The target was a DUF2922 domain-containing protein from an unclassified Veillonella, possibly just one domain of it: MAASTVVKKELHLVFTDTSKEEVNIVVAFPKEGVTKTEIDTVGQLMVEKDVLRGRKDQRLTNFQHGALVTTESTVVE

The starting binder was a 114-residue nanobody: QVQLVESGGGLVQAGGSLRLSCAASGSISNIIMMGWYRQAPGKQRELVAAIILFVFIFYADSVKGRFTLSRDNAKNTVYLQMNSLKPEDTAVYYCNVLTVSQYWGQGTQVTVSS

The site combined a helical stretch of the target, including Val42, Leu45 and Lys49, with strand residues such as Leu11 and Val27 and loop residues such as Val51 and Leu52. Residues are numbered sequentially along each chain, not by an antibody scheme.

All structures and binding changes here were computed, and none was measured in a lab. Each step mutated the best design so far, called the reference, and was compared with it.

The first step was Phe58→Met in the binder's CDR2, where the phenylalanine packed against the target's Leu52. Think of this mutation as a predicted downgrade to binding. The variant had no reliable pose from which to read contacts. Methionine is also hydrophobic, so the broad, rigid shape of the ring may have been what mattered.

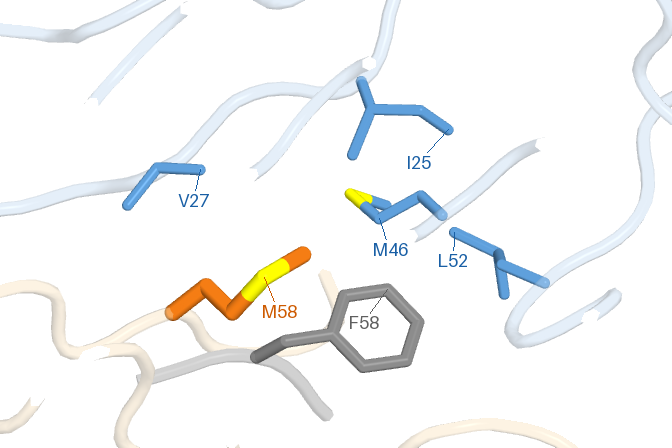
Phe58→Met near the target's Ile25, Val27, Met46 and Leu52, with the old side chain in gray, the new one in orange and target residues in blue. The close-ups each come from a single predicted structure, whose polar contacts are dashed; only those that persist from model to model count as bonds in the text.

Next came Met33→Arg in CDR1, replacing a side chain that rested on the target's Val51. The binder carrying it underperformed the reference in predicted binding. Its placement was uncertain, but a valine offers nothing to offset a positive charge, which probably made arginine a poor neighbour.

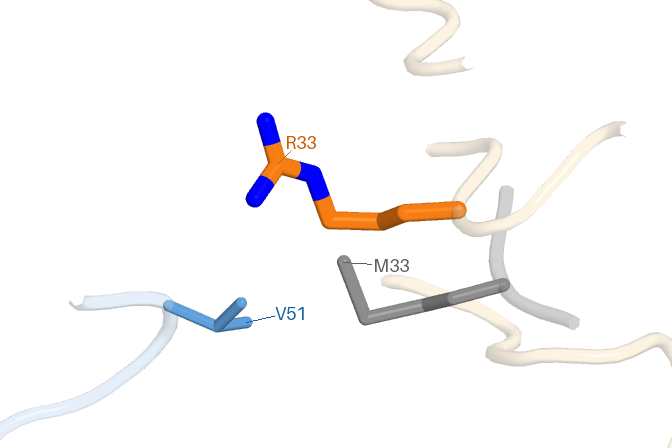
Met33→Arg beside the target's Val51.

Ile52→Tyr changed a CDR2 residue that lay against Val42 on the target's helix. This variant's modelled grip was looser than before, and no dependable pose emerged. One possible cause was tyrosine's hydroxyl, which is costly to bury against a nonpolar surface without a hydrogen-bond partner.

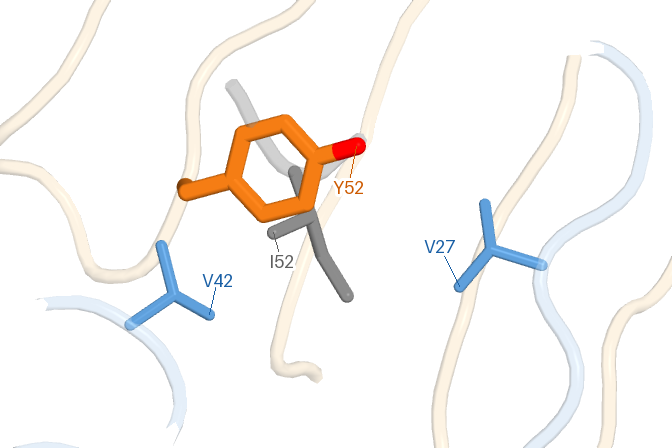
Ile52→Tyr with the target's Val27 and Val42.

In CDR3, Thr99→Val swapped a hydroxyl for a methyl group on a residue that only grazed the target's Leu45. It counted as a downgrade to computed binding. The variant could not be placed with confidence, and so faint an original contact does not explain the loss.

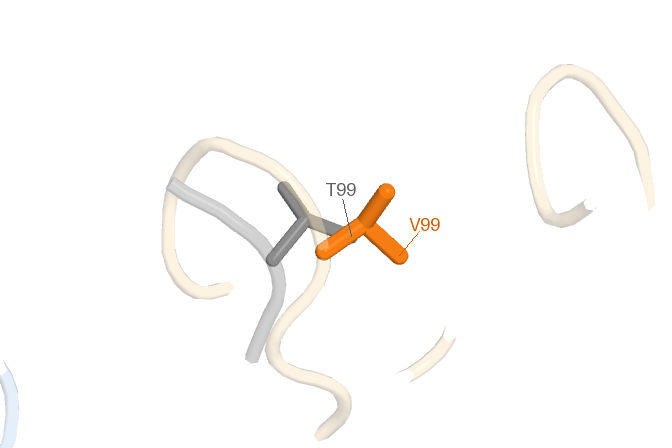
Thr99→Val overlaid on the reference pose, with no target residue close enough to draw.

Phe56→Gln altered a CDR2 ring that nestled among the target's Leu11, Val27, Ala28, Phe29 and Pro30. With glutamine there, the nanobody fell short of the reference in predicted binding and had no trustworthy pose. A smaller, polar side chain was probably unable to cover this largely hydrophobic patch as the ring had.

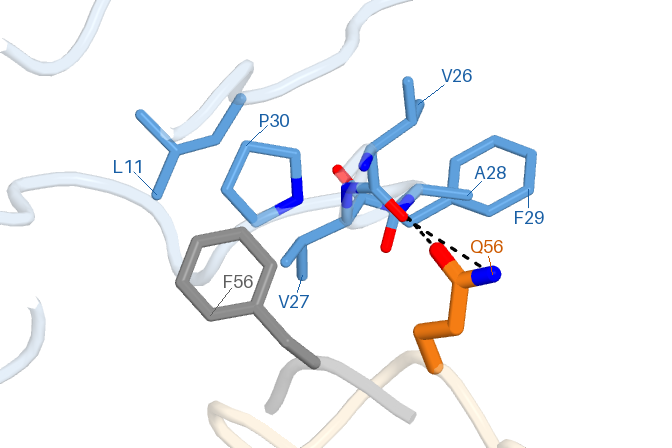
Phe56→Gln among the target's Leu11, Val26, Val27, Ala28, Phe29 and Pro30.

Met33→Val returned to the CDR1 residue that leaned on the target's Val51. The predicted hold on the target was looser than the reference's, with the pose unresolved. Since valine is nonpolar, avoiding charge was apparently not enough here, and methionine's reach and flexibility may have counted too.

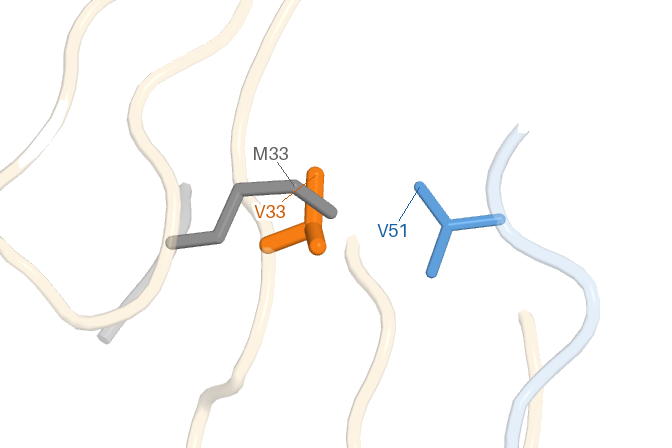
Met33→Val next to the target's Val51.

Phe58→Asp put a short acid in place of the CDR2 ring that sat on the target's Leu52. Think of it as a setback for modelled binding. No clear binding arrangement was found. Like methionine, aspartate lacks the flat aromatic face, and it probably added the cost of holding a charge against a leucine.

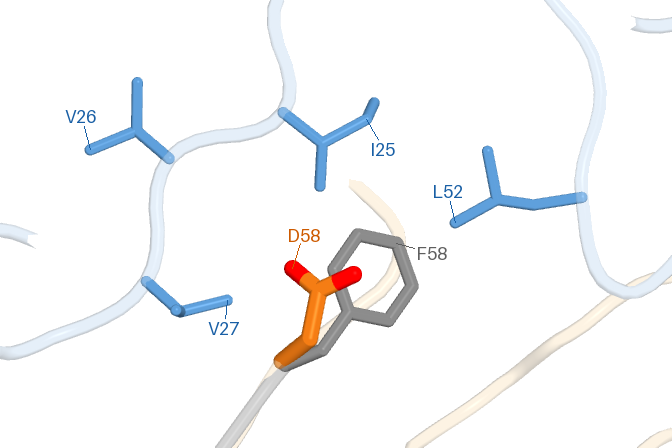
Phe58→Asp overlaid on the reference pose, near the target's Ile25, Val26, Val27 and Leu52.

Gln102→Asp introduced a negative charge in CDR3, where the glutamine just brushed the target's Lys49. This binder trailed the reference in predicted binding. An acid near a lysine can form a salt bridge, but without a reliable pose there was no evidence of one, and the contacts left the decline unexplained.

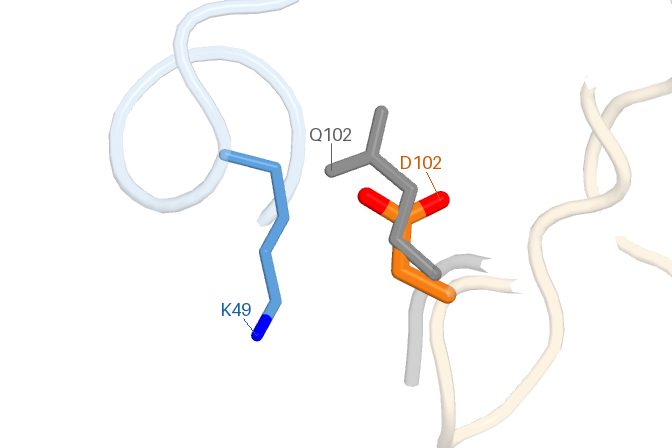
Gln102→Asp overlaid on the reference pose, with the target's Lys49.

Leu98→Asp, also in CDR3, replaced a leucine that packed directly against the target's Lys49. The variant's computed grip was weaker than before, and its position on the target was unsettled. Lysine has a long hydrocarbon stem beneath its charged tip, and the leucine probably made a nonpolar contact there that aspartate could not reproduce.

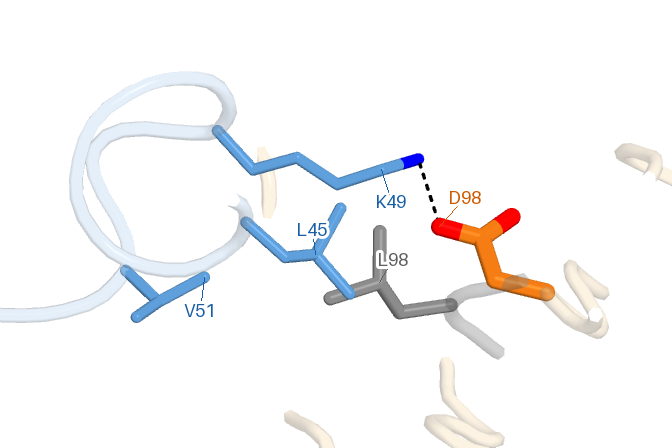
Leu98→Asp near the target's Leu45, Lys49 and Val51.

Leu98→Gly removed that same side chain from the target's Lys49 altogether. It amounted to a predicted downgrade, again without a convincing pose. Glycine brings no charge, so the simplest reading of both mutations was that the leucine's packing was missed, although glycine may also have loosened the loop.

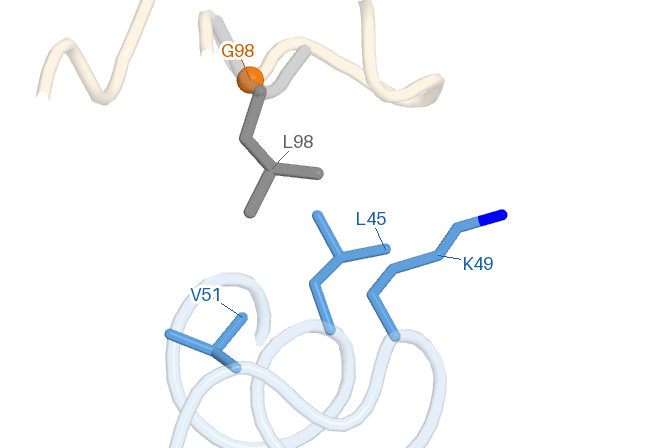
Leu98→Gly overlaid on the reference pose, near the target's Leu45, Lys49 and Val51.

Ile52→Phe revisited the CDR2 position that touched the target's Val42. The binder carrying this mutation outperformed the reference in predicted binding and became the new reference. Phe52 kept the Val42 contact and also reached the target's Met46 and Val51, while the binder's Phe56 gained a contact with Val42. The larger ring seemed to fill a hydrophobic space that isoleucine had only partly occupied. Tyrosine differs only by its hydroxyl, which pointed to that group as the earlier problem.

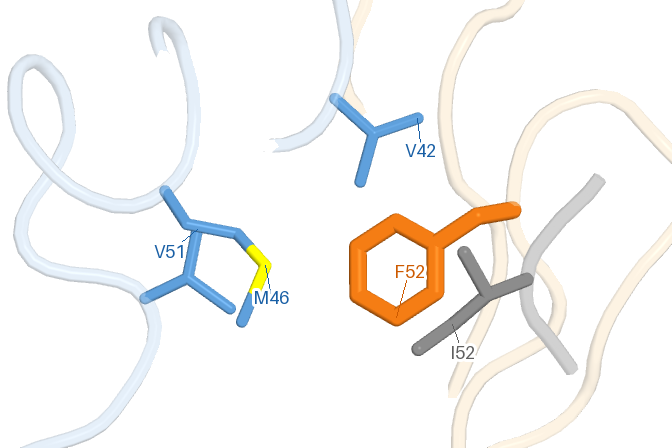
Ile52→Phe with the target's Val42, Met46 and Val51.

With Phe52 in place, Leu53→Phe enlarged the neighbouring CDR2 residue, which lay against the target's Glu38 and Val42. The modelled grip was looser than the reference's, and the variant had no firm pose. A rigid ring may have fitted this part of the helix less well than leucine did.

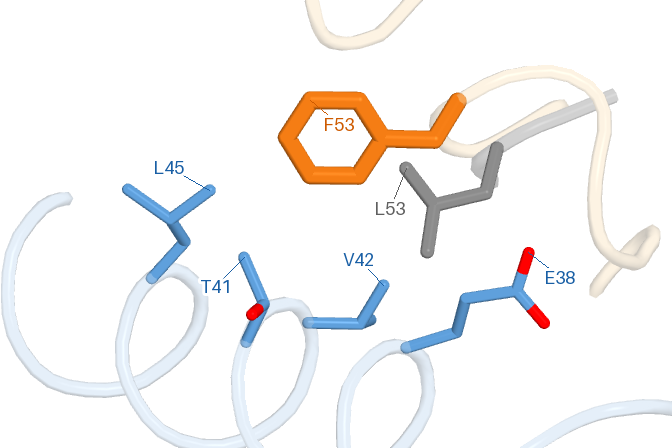
Leu53→Phe beside the target's Glu38, Thr41, Val42 and Leu45.

Phe56→Val shrank the CDR2 residue that now packed against the target's Leu11, Val27, Pro30, Val34 and Val42. Think of this one as a major downgrade to predicted binding. No credible pose remained. Valine is hydrophobic but probably too short to span those residues, and together with the glutamine result it suggested that the patch needed a large nonpolar group.

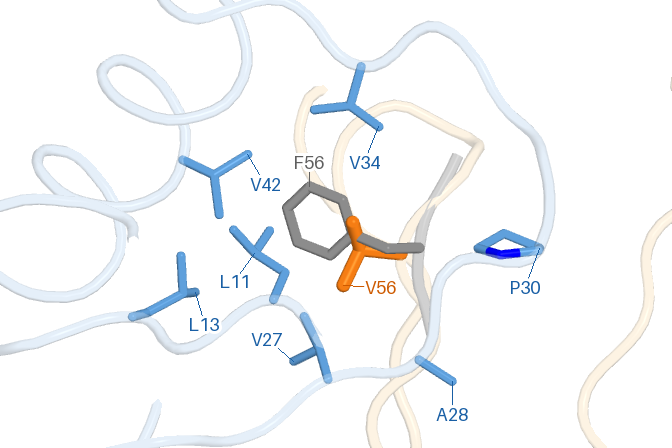
Phe56→Val overlaid on the reference pose, among the target's Leu11, Leu13, Val27, Ala28, Pro30, Val34 and Val42.

Met33→Phe placed a ring in CDR1, where the methionine by then made only glancing contact with the target's Val51. This version underperformed the reference in computed binding. Phe33 did pack against Val51, so the contacts did not account for the drop. With arginine, valine and phenylalanine all faring worse, the position may have suited a slender, flexible, uncharged side chain.

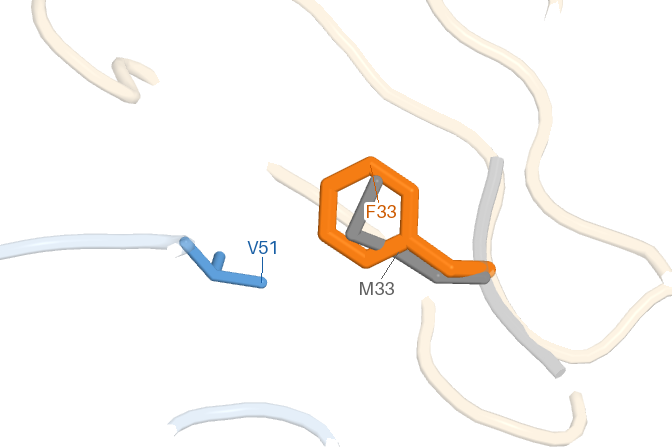
Met33→Phe against the target's Val51.

Val55→Thr added a hydroxyl, with little change in size, to a CDR2 residue that packed on the target's Val34. The variant's predicted grip was far tighter than before, and it took over as the reference. Thr55 itself made no consistent contact with the target. Instead, the binder's Phe54 settled against Glu38, Thr41 and Val42 on the target's helix. Meanwhile the binder's Leu53 lost its contact with Val42, and its Val100 lost a backbone hydrogen bond to the target's Lys49.

The benefit therefore looked indirect. Threonine tolerates water better than valine does, which may have let the loop sit in a way that brought Phe54 onto the helix.

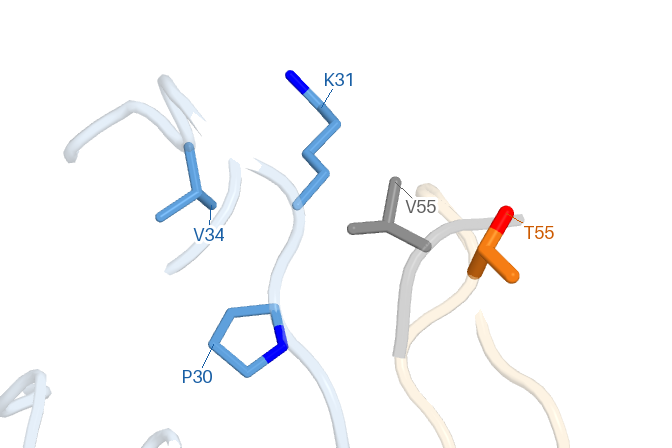
Val55→Thr near the target's Pro30, Lys31 and Val34.

On the design carrying Phe52 and Thr55, Gln102→Glu changed a CDR3 residue that lightly touched the target's Lys49 and Val51. It proved a large downgrade to predicted binding and left no reliable pose. Glutamate is almost the same shape as glutamine, and aspartate had also fared worse, so negative charge seemed unwelcome here. The faint original contacts did not reveal why.

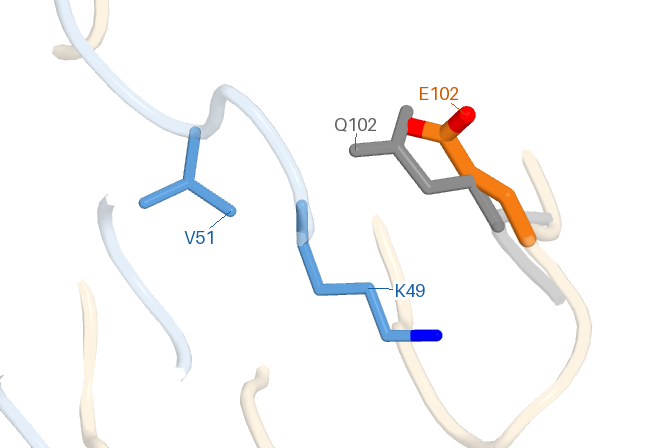
Gln102→Glu overlaid on the reference pose, with the target's Lys49 and Val51.

The best design overall kept Ile52→Phe and Val55→Thr: QVQLVESGGGLVQAGGSLRLSCAASGSISNIIMMGWYRQAPGKQRELVAAIFLFTFIFYADSVKGRFTLSRDNAKNTVYLQMNSLKPEDTAVYYCNVLTVSQYWGQGTQVTVSS

Its predicted binding was far better than that of the starting nanobody, though the modelled interface was only moderately confident.

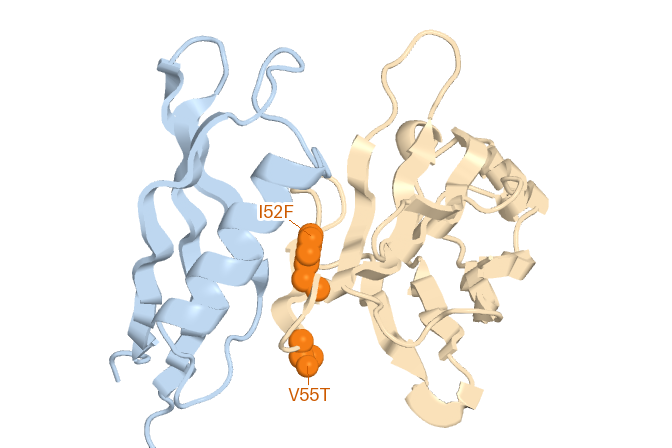
The final complex, with the target in pale blue, the binder in pale orange and the side chains that differ from the start as orange spheres.

For this target, the predictions favored a hydrophobic interface built around CDR2 phenylalanines. The binder's Phe52 covered the target's Val42, Leu45, Met46 and Val51, and Phe54 lay on Glu38, Thr41 and Val42. Phe56 reached across Leu11, Val27, Val34, Glu38, Ile39 and Val42, while Phe58 met Ile25 and Leu52. Between the rings, the binder did better with a small polar threonine at 55, and with leucine rather than another ring at 53.

Around that core, the models preferred the binder's Met33 against the target's Val51 and its Leu98 against Lys49, along with the original Thr99 and Gln102. Other contacts were present but never tested by mutation. The binder's Ile32 and Leu47 packed on the target's Leu45 and Leu52, respectively. Hydrogen bonds joined the binder's Tyr37 to the backbone of the target's Val51, its Gln44 to Asp57, and its Ile57 backbone to that of Ala28.

The predictions argued against giving up the rings at binder positions 56 and 58, putting a hydroxyl on the ring at 52, or adding charge at 33, 58, 98 or 102, even with the target's Lys49 close to the last two. They favored nonpolar side chains sized to each patch, with the large rings placed where they could reach several hydrophobic neighbours at once.